# Side-chain changes in a minibinder against VapC

The binding site on the ribonuclease VapC, from Mycobacteriaceae, poses a problem of mixed chemistry. Positively charged arginines lie among leucines and alanines on a surface of helices and loops, so a partner has to cover nonpolar patches while accommodating the charges beside them.

Target sequence: MGRSSTTTRSGSYGLAINAEHVLVDTSAALALAQRENPFHRAARARLLSCRRGMSGHAAVELLSVLTRLPPPQRLSPAAALRLEVTNFPDSRFLSATDTADLLQEFVQAGLAGGALYDGLVGAAAREHKLPLITCDRRAEPTYRVLGVTYELLLPHGGAT

The starting binder, a helical protein of 64 residues: DEEEENKQLRRLAKKALKEARKEGETDVEKIADAAMDEYLEEGGDIVEVDIKKFVLEVLKEEMK

Structures and effects on binding alike come from a computer model's assessment of the interface, and none is measured. Each design makes one change to the parent, the best design up to that point, and is compared with it.

## Design 1: p.Asp33Gln

The change p.Asp33Gln, in the binder's second helix, is predicted to weaken binding greatly. In the parent, Asp33 lies against target Arg82 and forms a salt bridge with it. Glutamine can hydrogen-bond but has no charge, so the lost ion pair is a likely cause, although the model cannot place this variant reliably. The starting design remains the parent.

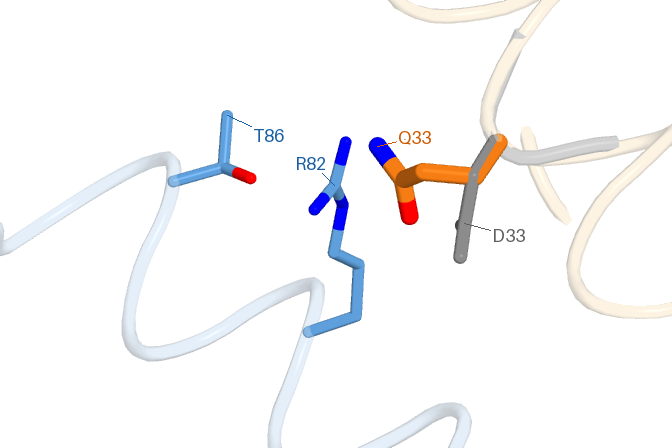
Overlay of p.Asp33Gln on the parent's pose near target Arg82 and Thr86, with the old side chain gray, the new one orange and target residues blue. In every panel, a dashed line is a polar contact in that particular model; only those that persist from model to model count as bonds in the text.

## Design 2: p.Leu56His

In the third helix, p.Leu56His is predicted to weaken binding. Leu56 has no consistent contact with the target in this parent, and the histidine variant's position on the target is uncertain. The contacts offer no explanation, and the change is dropped.

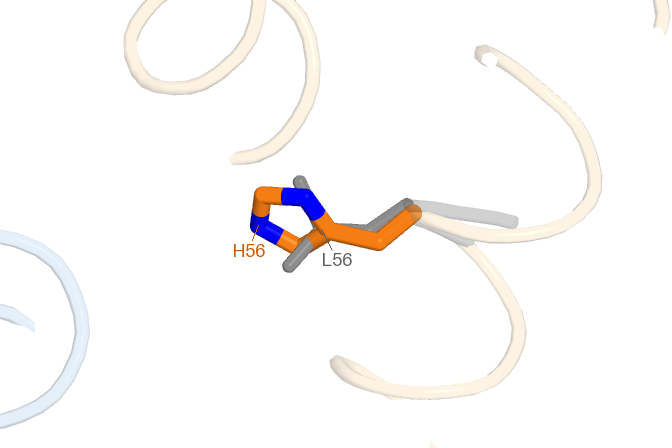
Overlay of p.Leu56His on the parent's pose, with no target residue near enough to draw.

## Design 3: p.Glu5Asp

Predicted binding is much weaker with p.Glu5Asp. From the binder's first helix, Glu5 forms a salt bridge with target Arg35. Aspartate keeps the charge on a side chain shorter by one methylene, which may make the pairing less comfortable. With no dependable pose for the variant, that remains an inference. Glu5 stays.

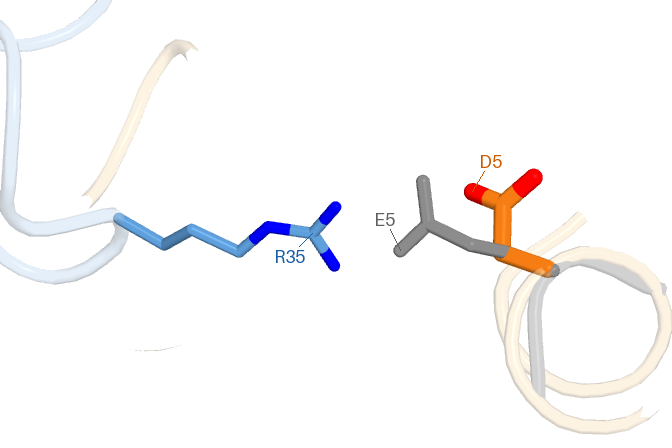
Overlay of p.Glu5Asp on the parent's pose beside target Arg35.

## Design 4: p.Leu40His

A large loss of predicted binding follows p.Leu40His, in the second helix. Leu40 only grazes target Thr86, and the variant has no well-defined placement. So light a contact hardly explains the loss, though a polar ring may support the binder's own helix less well than leucine does. The parent is kept.

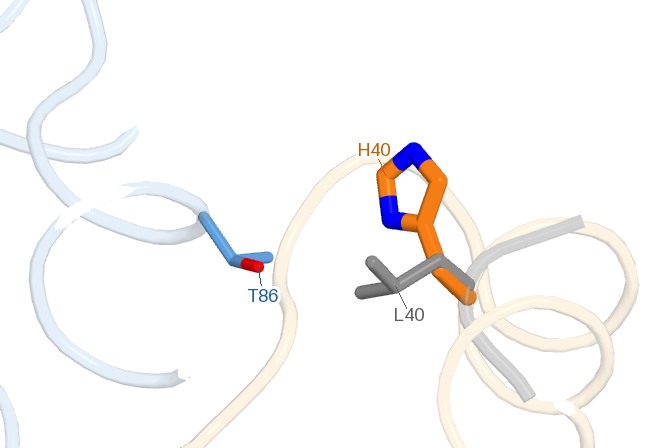
Overlay of p.Leu40His on the parent's pose near target Thr86.

## Design 5: p.Glu48His

The change p.Glu48His is predicted to weaken binding sharply. Glu48 sits in the loop between the binder's second and third helices, where it bridges to target Arg35 and Arg44, hydrogen-bonds to His40 and rests against Ala33. A mostly neutral histidine is unlikely to replace a carboxylate among these basic groups. The model finds no trustworthy pose, and Glu48 is retained.

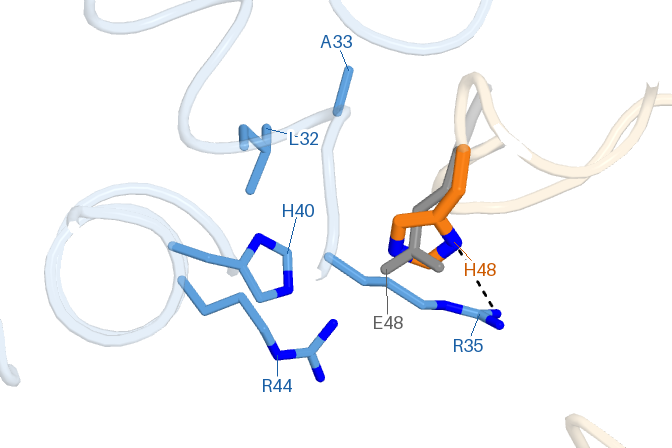
The change p.Glu48His among target Leu32, Ala33, Arg35, His40 and Arg44.

## Design 6: p.Asp37Glu

Lengthening a second-helix acid with p.Asp37Glu is predicted to weaken binding. Asp37 forms a salt bridge with target Arg82, whereas Glu37 lies against Ala78, Ala79 and Arg82 without that pairing. The binder shifts, bringing its Leu40 onto target Arg82 and Leu83, but it loses the bridge from Glu5 to target Arg35 and the hydrogen bond from Glu29 to target Ser76. The new packing apparently fails to repay the polar losses, and Asp37 stays.

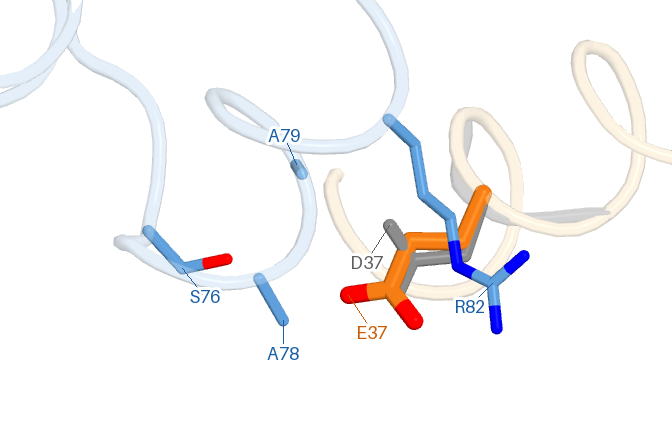
The change p.Asp37Glu near target Ser76, Ala78, Ala79 and Arg82, with the parent laid onto the new pose.

## Design 7: p.Glu29Tyr

With p.Glu29Tyr, also in the second helix, the model predicts weaker binding. Glu29 hydrogen-bonds to target Ser76. Tyrosine offers a hydroxyl, but on a bulky, uncharged ring that may not reproduce the carboxylate's fit. Its actual contacts are unclear because the pose is uncertain, and the change is not kept.

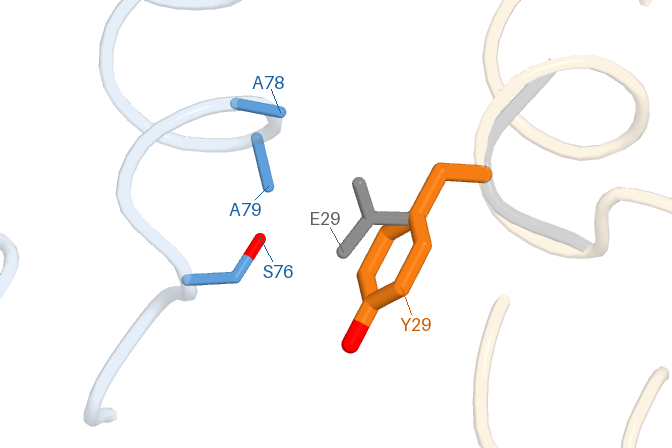
Overlay of p.Glu29Tyr on the parent's pose near target Ser76, Ala78 and Ala79.

## Design 8: p.Ile46His

The loop change p.Ile46His is predicted to weaken binding. Ile46 rests on target Leu32, and His46 touches both Leu32 and Leu48 in a shifted pose. Binder Asp45 gains a backbone hydrogen bond to target Arg52 but loses its salt bridge with Arg44, and binder Glu29 leaves target Ser76. A polar ring may suit this leucine patch less well even while touching more of it. The parent stands.

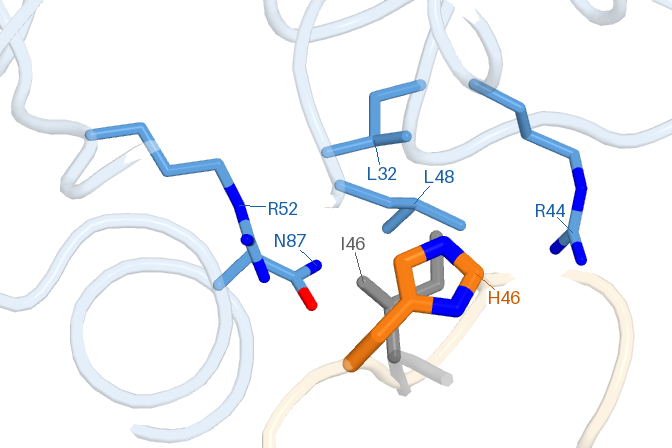
The change p.Ile46His with target Leu32, Arg44, Leu48, Arg52 and Asn87.

## Design 9: p.Glu29Lys

Reversing a charge with p.Glu29Lys is predicted to weaken binding severely. The carboxylate that hydrogen-bonds to target Ser76 becomes an amine, and the variant cannot be positioned with confidence. The loss exceeds that with tyrosine, plausibly because a positive charge is unwelcome on the face that meets target Arg82. Glu29 remains.

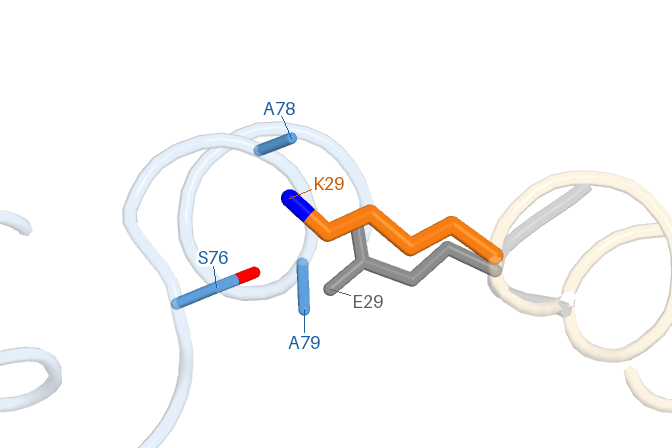
Overlay of p.Glu29Lys on the parent's pose near target Ser76, Ala78 and Ala79.

## Design 10: p.Ile51Ser

Binding is predicted to weaken with p.Ile51Ser, in the third helix. Ile51 leans on target Arg35, while the small, polar serine makes no lasting contact. The pose moves, and although binder Ile46 reaches target Leu48, the links from Glu29 to target Ser76 and from Asp45 to target Arg44 disappear. Isoleucine's bulk may help seat the binder in this parent, which is retained.

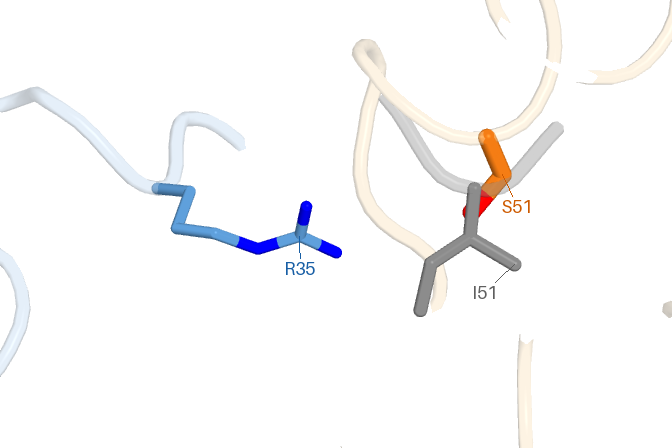
The change p.Ile51Ser beside target Arg35.

## Design 11: p.Ile46Gln

For p.Ile46Gln, the prediction is far weaker binding. A flexible amide replaces the branched hydrocarbon that covers target Leu32, and no reliable pose emerges. As with histidine, a polar group seems a poor match for this patch. The change is discarded.

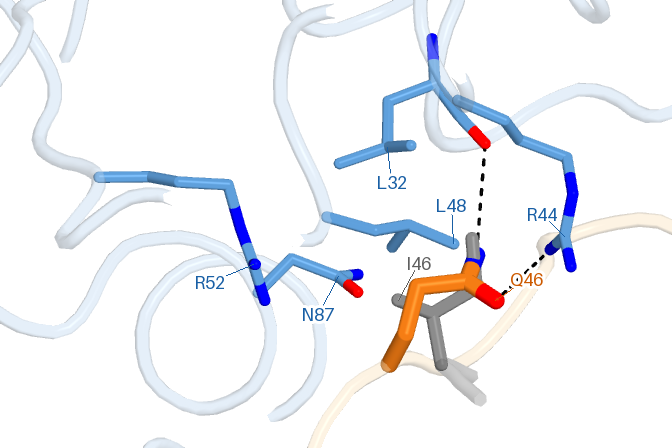
The change p.Ile46Gln with target Leu32, Arg44, Leu48, Arg52 and Asn87.

## Design 12: p.Ile46Trp

A larger side chain, introduced by p.Ile46Trp, is predicted to weaken binding. Tryptophan could in principle cover target Leu32 as isoleucine does, but the variant's placement is doubtful. Together with histidine and glutamine, it suggests that a compact aliphatic shape matters here as well as hydrophobicity. Ile46 stays.

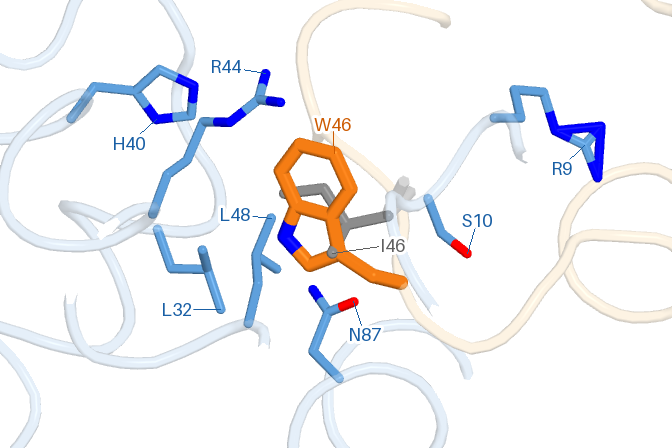
The change p.Ile46Trp with nearby target residues including Leu32, His40, Arg44, Leu48 and Asn87.

## Design 13: p.Lys52Glu

In the third helix, p.Lys52Glu is predicted to strengthen binding. Lys52 lies against target Ala79, whereas Glu52 forms a salt bridge with Arg82. Binder Glu29 also gains a salt bridge and a backbone hydrogen bond to that arginine, and settles against target Ala78. Binder Asp50 loses its hydrogen bond to the backbone of target Arg35. Turning a like charge near Arg82 into an opposite one probably outweighs that loss, and this design becomes the parent.

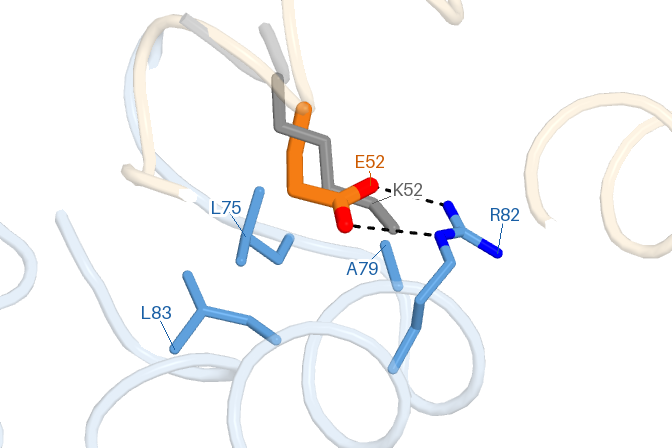
The change p.Lys52Glu with target Leu75, Ala79, Arg82 and Leu83.

## Design 14: p.Leu56His

On the parent carrying Glu52, p.Leu56His is predicted to strengthen binding. Leucine and histidine both only brush target Ala79 and Arg82. The gains lie elsewhere, as binder Ile46 meets target Asn87 and binder Lys53 meets target Pro72, so the local contacts do not explain the benefit. The same change is unfavorable in design 2, which shows how a prediction can depend on the surrounding sequence. His56 joins Glu52 in the new parent.

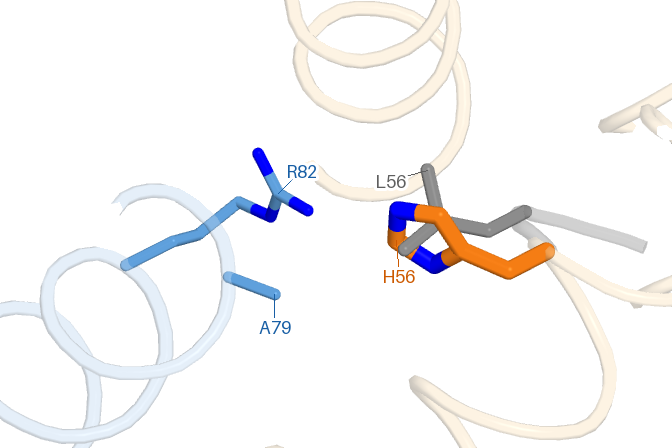
The change p.Leu56His near target Ala79 and Arg82.

## Design 15: p.Glu5Asp

Applied to this parent, p.Glu5Asp is predicted to weaken binding, though less drastically than in design 3. Asp5 keeps the salt bridge that Glu5 makes with target Arg35, so a missing contact is not the explanation. The pair may have poorer geometry, or the first helix may suffer from aspartate's lower helical propensity. Glu5 is kept.

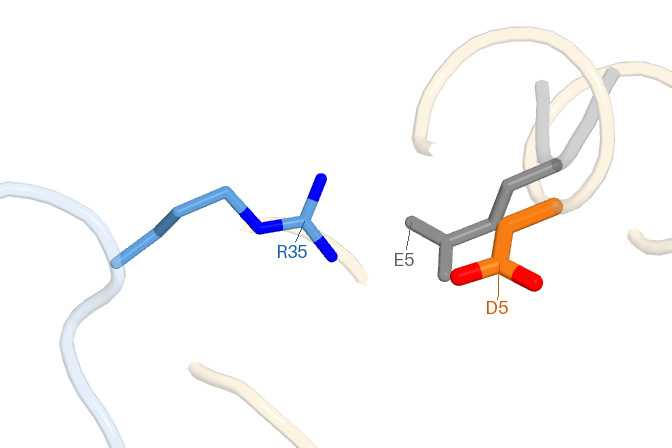
The change p.Glu5Asp beside target Arg35.

## Design 16: p.Glu29Asp

Shortening the side chain with p.Glu29Asp gives weaker predicted binding. In this parent, Glu29 hydrogen-bonds to target Ser76, touches Ala78, and holds Arg82 by a salt bridge and a backbone hydrogen bond. Asp29 retains only the contact with Ala78. Read alongside tyrosine and lysine, this suggests that the position needs both glutamate's charge and its reach. The parent is unchanged.

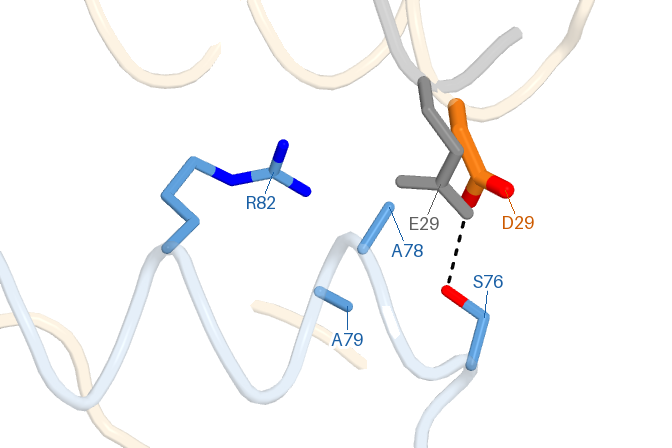
The change p.Glu29Asp with target Ser76, Ala78, Ala79 and Arg82.

## Design 17: p.Glu41Trp

The second-helix change p.Glu41Trp is predicted to weaken binding. Glu41 makes glancing contact with target Arg3, and Trp41 lies against Thr7, both near the target's N-terminus and outside the main site. That contact may be too peripheral to make up for removing an acid near an arginine-rich surface. The change is not carried forward.

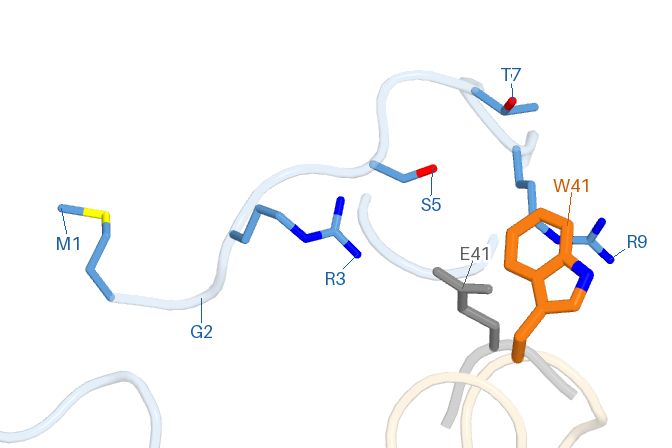
The change p.Glu41Trp near the target's N-terminal residues, including Arg3, Ser5, Thr7 and Arg9.

## Design 18: p.Val47Ile

Adding a methylene in the loop with p.Val47Ile is predicted to strengthen binding. Val47 sits against target Leu83 and Thr86, and its backbone hydrogen-bonds to Asn87. Ile47 preserves all of this and also reaches target Arg82. The slightly longer, still branched side chain appears to fill available space without disturbing the backbone. This design becomes the parent, carrying Ile47, Glu52 and His56.

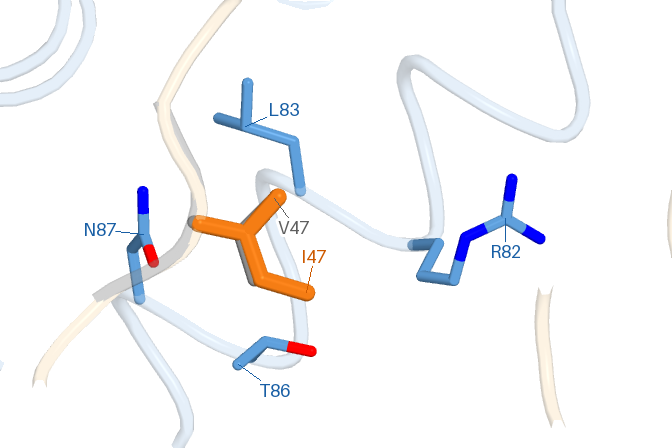
The change p.Val47Ile with target Arg82, Leu83, Thr86 and Asn87.

## Design 19: p.Glu52Ile

Weaker binding is predicted for p.Glu52Ile. Glu52 lies along target Leu75 and Ala79 while bridging to Arg82. Ile52 keeps the nonpolar contacts and adds Leu83, but cannot form the bridge, and binder Ile47 loses its own contact with target Leu83. Target Arg82 also loses binder Glu29 as a partner, while gaining contacts with binder Asp33 and Asp37. Since glutamate is favored over both lysine and isoleucine, negative charge seems to be what counts here. Glu52 stays.

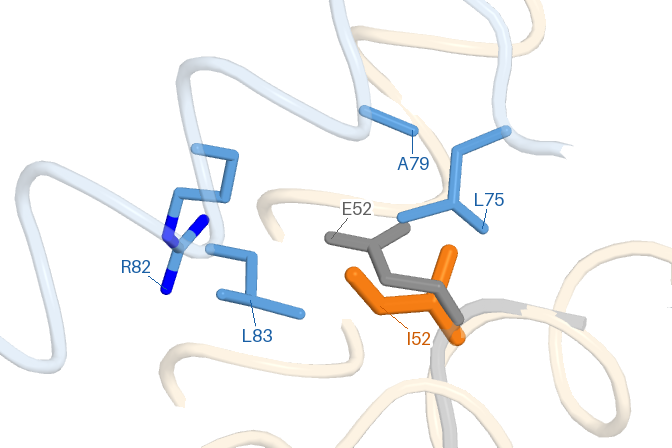
The change p.Glu52Ile with target Leu75, Ala79, Arg82 and Leu83.

## The resulting binder: p.Val47Ile, p.Lys52Glu and p.Leu56His

Design 18 is the best overall. It is predicted to bind much more strongly than the starting design, and its interface is modelled with confidence.

Final sequence: DEEEENKQLRRLAKKALKEARKEGETDVEKIADAAMDEYLEEGGDIIEVDIEKFVHEVLKEEMK

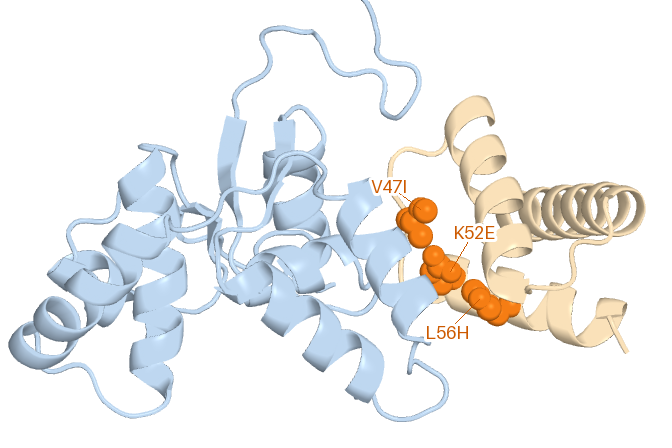
The whole final complex, with the target pale blue, the binder pale orange and the changed side chains Ile47, Glu52 and His56 as orange spheres.

## What this target wants from a binder

The predictions favor acids facing the target's arginines. Binder Glu29, Asp33 and Glu52 pair with target Arg82, binder Glu5 and Glu48 with target Arg35, and binder Asp45 and Glu48 with target Arg44. Length matters as well as charge: glutamate is preferred at binder positions 5 and 29, and aspartate at 37, at least in the starting design.

Between these charges, the predictions favor compact aliphatic side chains. Binder Ile46 covers target Leu32 and Leu48, Ile47 fits against target Arg82, Leu83 and Thr86, and Val49 meets target Ala33, Leu69 and Leu75. Backbone hydrogen bonds from Ile47 to target Asn87 and from Val49 to target Ala33 fix this stretch in place. Binder His56 is favored only in the parent that carries Glu52, for reasons the contacts leave unclear.

The predictions argue against lysine near target Arg82, against neutralizing the acids at binder positions 33, 48 and 52, and against polar or oversized side chains at 46. They also disfavor polar replacements for binder Leu40 and Ile51, and tryptophan at 41. Added contact area tends not to pay when it costs established salt bridges and hydrogen bonds.